User: What is the target, and where does the binder sit on it?

Reply: It is a CspA family cold shock protein from Bradyrhizobium. The site is a face of beta strands with exposed aromatic side chains, bordered by polar and charged residues and neighboring loops.

User: Here is the target: MLEGTIKTYHGDRAFGFIRPDSGDTDVFFHLKSFSPGVTPEAGTRVCFNLAPDQRSGKRQAVSVRVVANVHSAPVLTRYVRSPRLPR
And here is the starting minibinder, 91 residues long: SLRMMTRMLFRKMARDIPKIIPELVDASGGNVETGLELLENVIDVMLDGVPEEVREDVKRKAEAMLPEWKEELRRKIEARAAADAANNNNQ

Modelled complex:
């Protein structure tokens, strides 16, 4: 299980790139490999695995999920009115 | 109408691929093989979005352009890697 930050997401084409925490080269992901019902957004923390695509053999991020990182900075002052984003 | 759809979809790819090359250069980290693999991933996902009726035709047109896109990407990755090496030597 690897961790990284979404670097970019191209919503019109449903793909993007993740910058791994390891400092390795960025990795490609497709929206199909992202958690259902959540729209990828640049800056989002994610966990993922690397796997060769079954058909092409090309390396991709798979099983991409948003990581609920515990932030040291509370968001209570600005987000009290909409604390739920079930996406 | 299928011929027109093929042309329109391929032209969109031909405009979009050069625009994403700088992002691929950055994502490659100076590794040509990695960059070329990322390019092929992008092309695959763009083709997956093409209606099945014209997908093979659009794919053929993309394959005809692929050497030019790969050459541009390779050249830019190599230039970026050479620039990075020169900076490291200066430090």
């Amino acid at each position: 299980m690897l961790e990284g930050t979404i670097k970019t997401y191209h919503g019109d084409r449903a793909f993007g790139f993740i910058r791994p925490d390891s400092g390795d080269t960025d990795v490609f992901f497709h929206l199909k490999s992202f958690s259902p019902g959540v729209t990828p957004e640049a800056g989002t923390r994610v966990c993922f695995n690397l796997a060769p695509d079954q058909r092409s053999g090309k390396r991709q991020a798979v099983s991409v999920r948003v990581v609920a990182n515990v932030h040291s900075a509370p968001v209570l002052t600005r987000y009290v009115r909409s604390p739920r984003l079930p996406r | 109408s299928l011929r027109m759809m093929t042309r329109m979809l391929f032209r969109k790819m031909a405009r979009d691929i050069p625009k994403i090359i700088p992002e691929l250069v950055d994502a490659s980290g100076g590794n040509v093989e990695t960059g070329l693999e990322l390019l092929e991933n992008v092309i695959d996902v763009m083709l997956d979005g093409v209606p099945e009726e014209v997908r093979e035709d659009v794919k053929r047109k993309a394959e005809a352009m692929l050497p030019e896109w790969k050459e541009e990407l390779r050249r830019k990755i190599e230039a970026r890697a050479a620039a990075d090496a020169a900076n490291n030597n200066n430090q």

Reply: The binder meets the site with its first two helices. All structures and binding effects here are computed, with nothing made or measured. Each mutant is compared with the template, the best design so far.

User: Claim: the Glu23Leu mutant binds better than the starting template. Agree or disagree?

Reply: Disagree; it is predicted to bind far worse. Glu23, in helix 1, hydrogen-bonds to target Thr8 and His10 and rests against target Phe17. Leucine cannot form those bonds, which may be why the mutant has no reliable placement on the target.

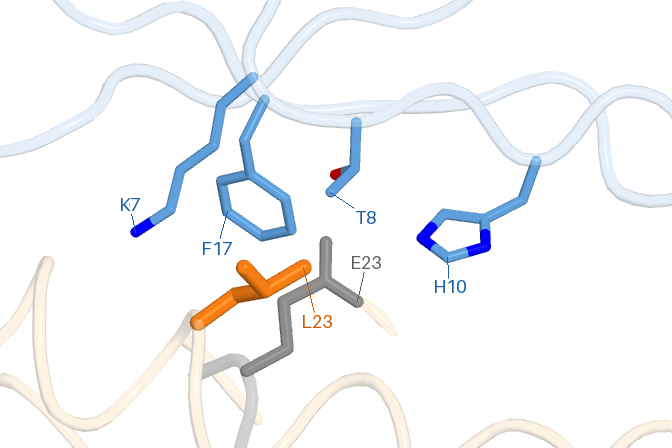
Glu23Leu, with the old side chain gray, the new one orange, and target Lys7, Thr8, His10 and Phe17 blue. Dashes in these pictures mark polar contacts in a single prediction; a bond that most other predictions lack is treated as absent in the text.

User: Does Gly29Asn with Val42Leu bring stronger binding?

Reply: No, predicted binding weakens sharply, and the bound arrangement becomes uncertain. Loop residue Gly29 has no steady contact, while Val42 in helix 2 lies against target Phe15 and Phe28. Leucine may crowd those rings, but either change could be responsible.

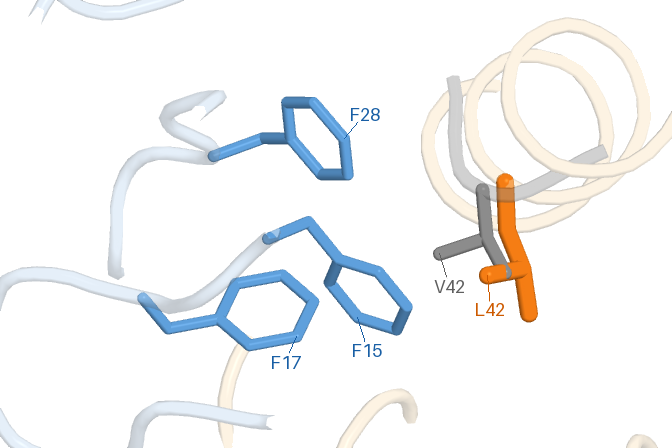
Val42Leu beside target Phe15, Phe17 and Phe28.

User: What happens if we go with Glu37Arg and Leu38Arg?

Reply: Modelled binding gets weaker, with no dependable docking position. In helix 2, Glu37 touches target Lys58 and Arg59, and Leu38 covers target Phe17 and Phe28. Arginines would put positive charge beside both a basic patch and a hydrophobic one, though their effects cannot be separated.

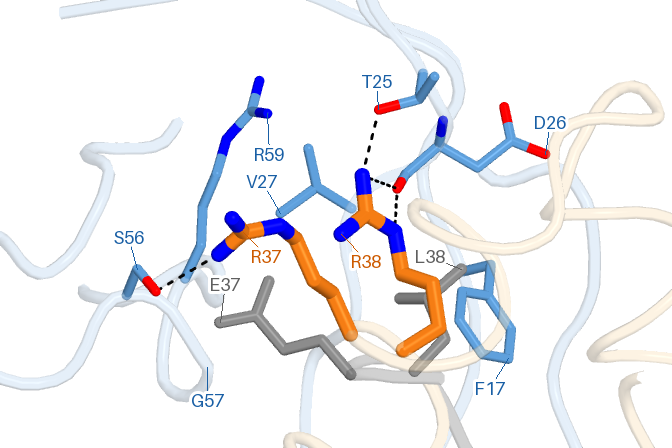
Glu37Arg and Leu38Arg near target Phe17, Asp26 and Arg59.

User: Gain, loss or no change from Asp26Gln?

Reply: A predicted loss. Binder Asp26, in helix 1, forms salt bridges with target Lys7 and Arg19, despite lying near the target's own Asp26. Neutral glutamine only grazes target Lys7 and Asp26, so the bridges seem to outweigh the repulsion.

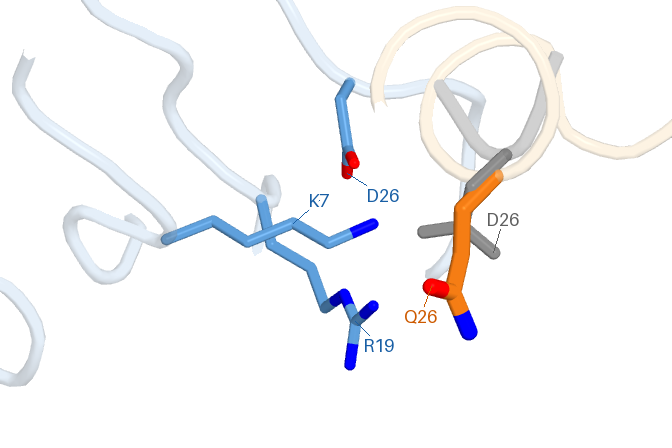
Asp26Gln with target Lys7, Arg19 and Asp26.

User: Claim: Met46Glu makes a better binder. Agree?

Reply: Disagree; it is predicted to be about equal. Met46, in helix 2, leans on target Arg13. Glutamate keeps that contact and adds a salt bridge, whose benefit may be offset by the cost of shedding water.

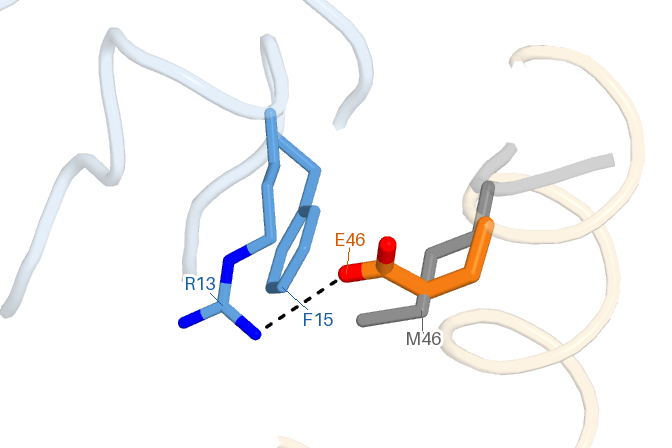
Met46Glu beside target Arg13 and Phe15.

User: Does Ser28Leu strengthen binding?

Reply: No, binding is expected to be much weaker. Ser28, at the end of helix 1, only brushes target Thr25, yet with leucine no convincing complex emerges. That slight contact does not explain so large a loss.

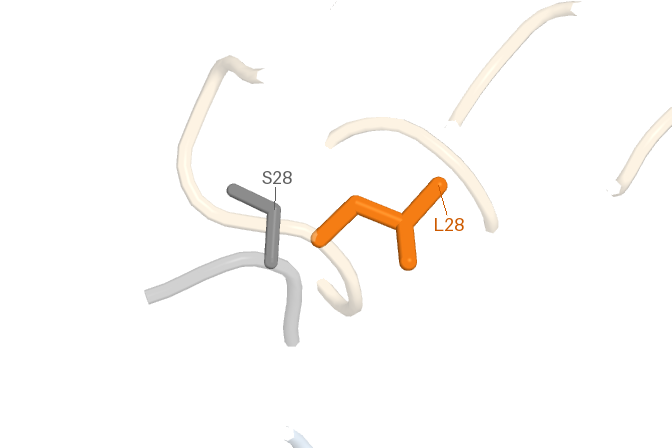
Ser28Leu, with no target residue near enough to show.

User: What happens with Val42Tyr?

Reply: Predicted binding gets far weaker, and the binder has no clear placement. Valine fits against target Phe15 and Phe28, where a large ring with a polar hydroxyl probably lacks room.

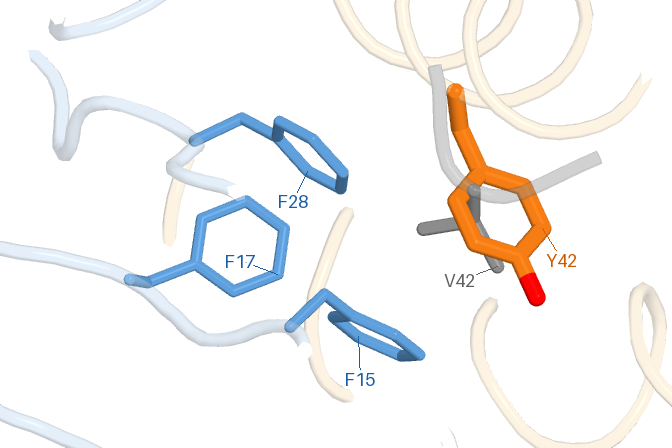
Val42Tyr facing target Phe15, Phe17 and Phe28.

User: Gain, loss or no change from Gly29Lys?

Reply: A computed gain. Where glycine makes no lasting contact, lysine reaches from the loop to lie against target Thr25. The added packing apparently outweighs the like charge of nearby target Arg19. This mutant becomes the template.

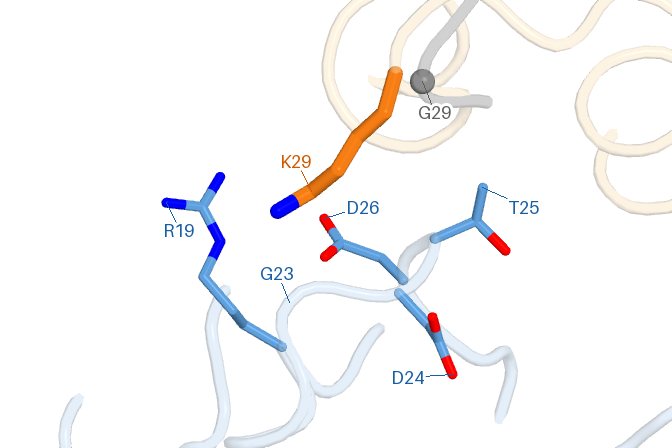
Gly29Lys near target Arg19, Gly23, Asp24 and Thr25.

User: Claim: Lys12Gly beats this template. Agree or disagree?

Reply: Disagree; predicted binding is about equal. Lys12, in helix 1, sits near the similarly charged target Arg13, which glycine hardly touches. Any relief from repulsion may be cancelled by glycine's poor fit to a helix. Lys12 stays.

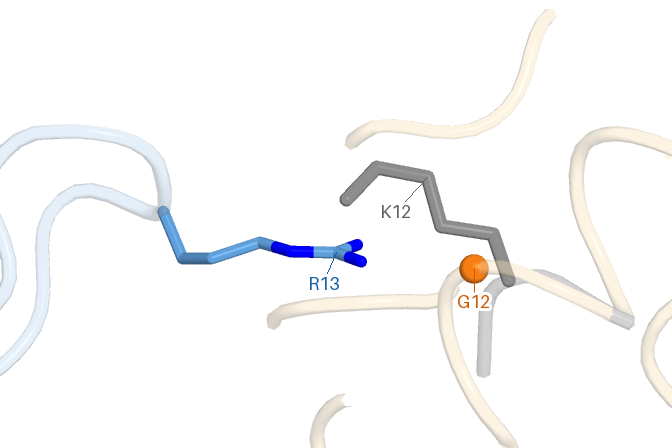
Lys12Gly beside target Arg13.

User: Do Val42Trp and Val45Met together give stronger binding?

Reply: No, modelled binding weakens greatly, leaving no trustworthy bound structure. Both helix 2 valines contact target Phe15 and Phe28, and Val45 also meets target His10's fellow histidine, His30. Crowding would fit the other enlargements at binder position 42, although methionine may contribute.

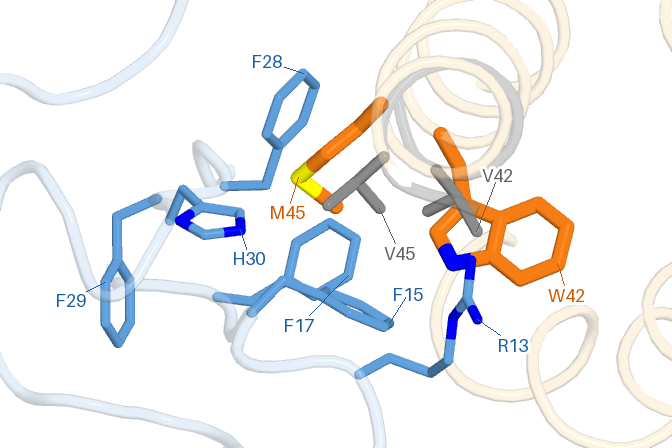
Val42Trp and Val45Met with target Phe15, Phe17, Phe28 and His30.

User: What happens if we go with Lys29Leu and Val45Gln?

Reply: Binding is predicted to get weaker. Leucine keeps the loop's contact with target Thr25, and glutamine still touches target Phe15, Phe28 and His30. A polar amide may suit that aromatic patch poorly, but losing the lysine could also matter.

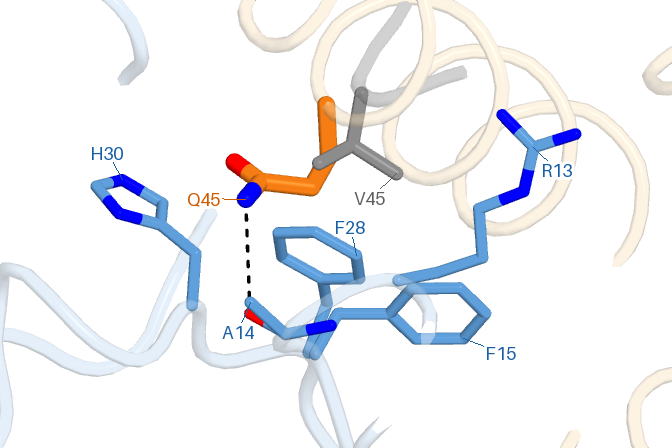
Val45Gln against target Phe15, Phe28 and His30.

User: Gain, loss or no change from Val45Ala?

Reply: A predicted gain. Alanine keeps contact with target Phe15 and Phe28 while giving up target His30. It is smaller than valine and favors helices more, so it may let helix 2 settle more comfortably. The template now carries Lys29 and Ala45.

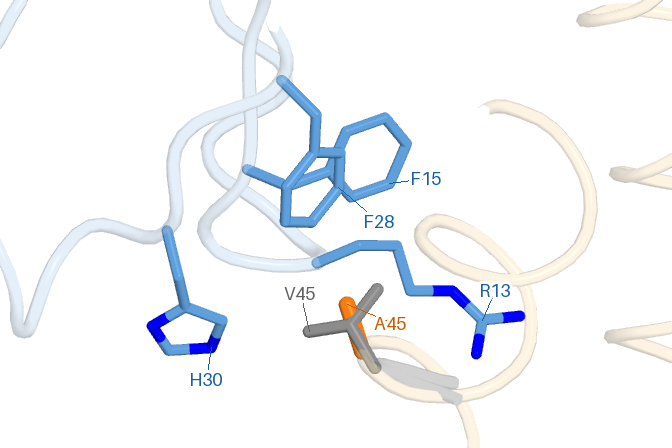
Val45Ala near target Phe15, Phe28 and His30.

User: Claim: Leu38Phe improves on the template. Agree?

Reply: Disagree; computed binding is about the same. Phenylalanine covers target Phe17 and Phe28 as leucine does. Binder Ala27 gains contact with target Phe17, but binder Asn41 loses its hydrogen bond and packing with target Gln60, and binder Ala45 leaves target Phe28. These shifts may cancel out, and Leu38 stays.

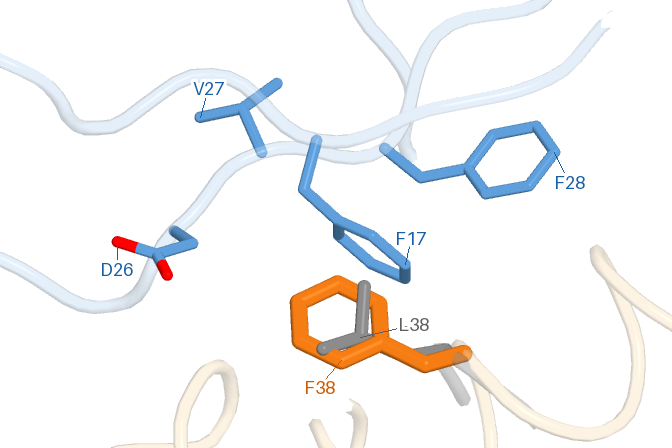
Leu38Phe beside target Phe17 and Phe28.

User: Does Leu2Lys with Val54Ile bring stronger binding?

Reply: No; predicted binding roughly matches the template. Binder position 2 in helix 1 and position 54 in a loop make no steady target contact, before or after.

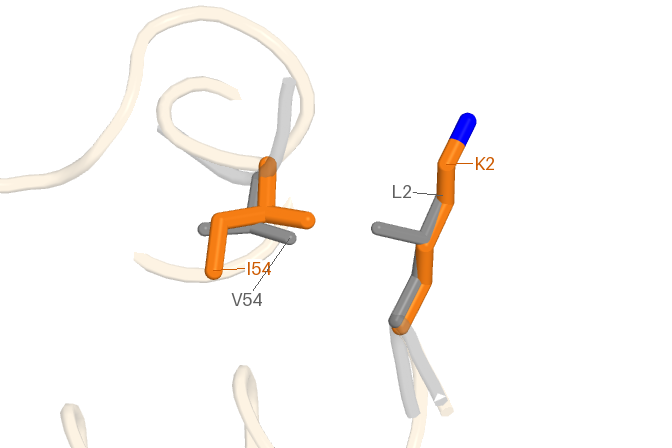
Leu2Lys and Val54Ile, with no target residue close enough to draw.

User: What happens with Glu37Val?

Reply: Expected binding gets weaker. Glu37 lies along target Lys58 and Arg59 and hydrogen-bonds to the latter's backbone. Valine touches target Gly57 instead, and binder Asn41 loses contact with target Lys58. The position seems to need glutamate's reach and its ability to accept a hydrogen bond.

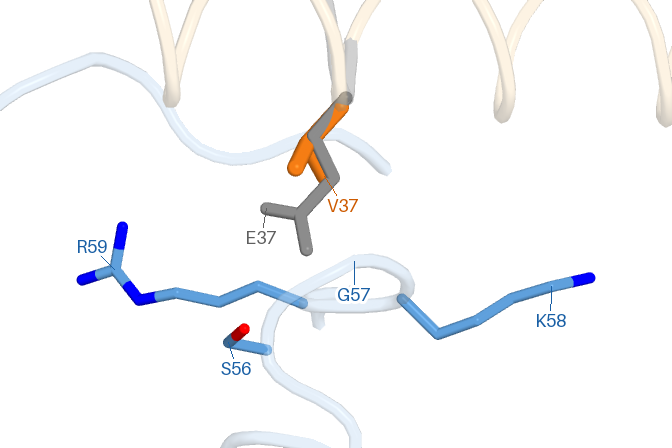
Glu37Val near target Gly57, Lys58 and Arg59.

User: Gain, loss or no change from Glu23Asn?

Reply: A large predicted loss. Asparagine keeps the hydrogen bond to target His10 but loses target Thr8 and Phe17, while binder Asn41 stops packing against target Gln60. Together with Glu23Leu, this suggests that both length and polarity matter here.

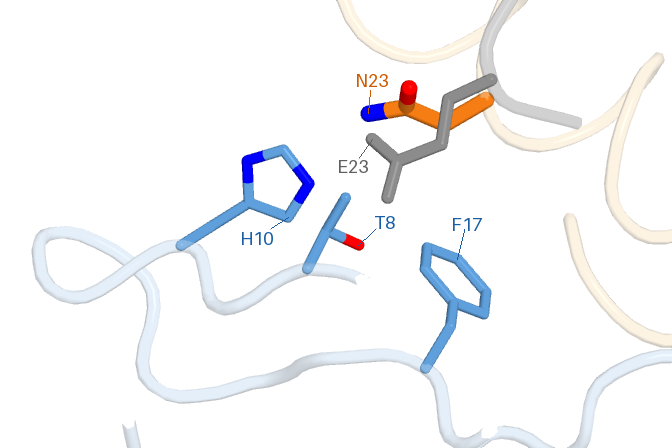
Glu23Asn with target Thr8, His10 and Phe17.

User: Claim: Ala27Ser with Thr34Val makes a better binder. Agree or disagree?

Reply: Agree, it is predicted to bind better. In helix 1, Ser27 keeps alanine's packing and backbone hydrogen bond with target Asp26, and adds hydrogen bonds to target Lys7 and Asp26. In helix 2, Val34 rests on target Thr25 as threonine does. Binder Lys29 trades packing on target Asp24 for a hydrogen bond to its backbone. The new bonds plausibly help, but neither change is tried alone. Both are kept.

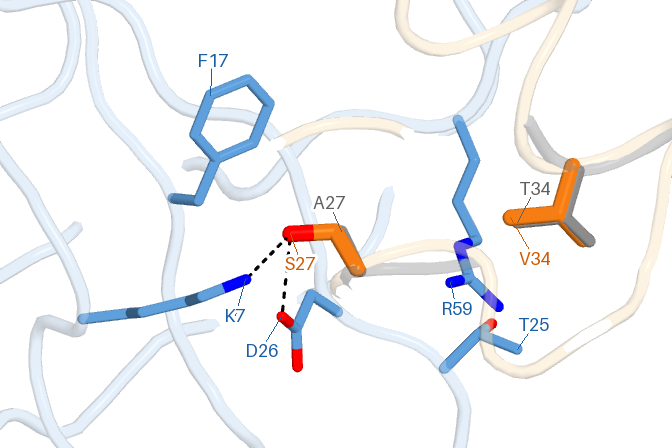
Ala27Ser and Thr34Val near target Lys7, Thr25 and Asp26.

User: Which design is best overall?

Reply: The one carrying Ala27Ser, Gly29Lys, Thr34Val and Val45Ala. It is predicted to bind far better than the start, with a confidently modelled interface. Its sequence is: SLRMMTRMLFRKMARDIPKIIPELVDSSKGNVEVGLELLENVIDAMLDGVPEEVREDVKRKAEAMLPEWKEELRRKIEARAAADAANNNNQ

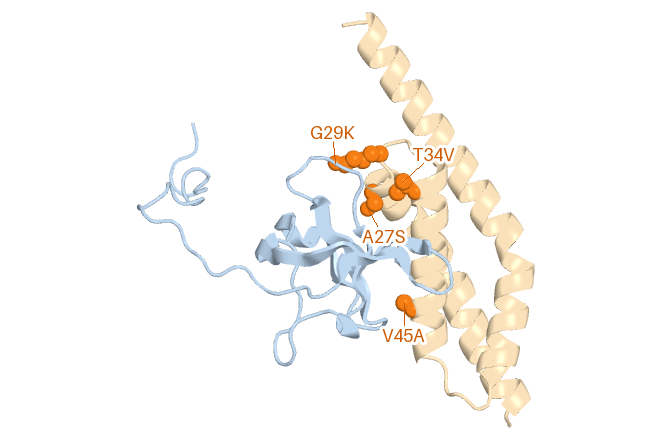
The final complex, with the target pale blue, the binder pale orange, and side chains that differ from the start as orange spheres.

User: What does this target want from a binder?

Reply: The predictions favor modestly sized hydrophobic side chains over target Phe15, Phe17 and Phe28. On the binder, that means leucine or phenylalanine at 38, valine at 42 and alanine at 45, alongside Ile20 and Leu24, which are not varied here.

Around that center, they favor well-placed polar groups: binder Glu23 for target Thr8 and His10, binder Asp26 for target Lys7 and Arg19, and binder Glu37 for the backbone of target Arg59. Binder Lys29, and Ser27 paired with Val34, suit the target loop around Thr25. Binder Asp16, Asn41 and Asp44 add polar contacts, though no mutant probes their importance.

The predictions argue against extra bulk at binder position 42, leucine at 28, arginines at 37 and 38 together, and replacing the acidic side chains at 23, 26 or 37.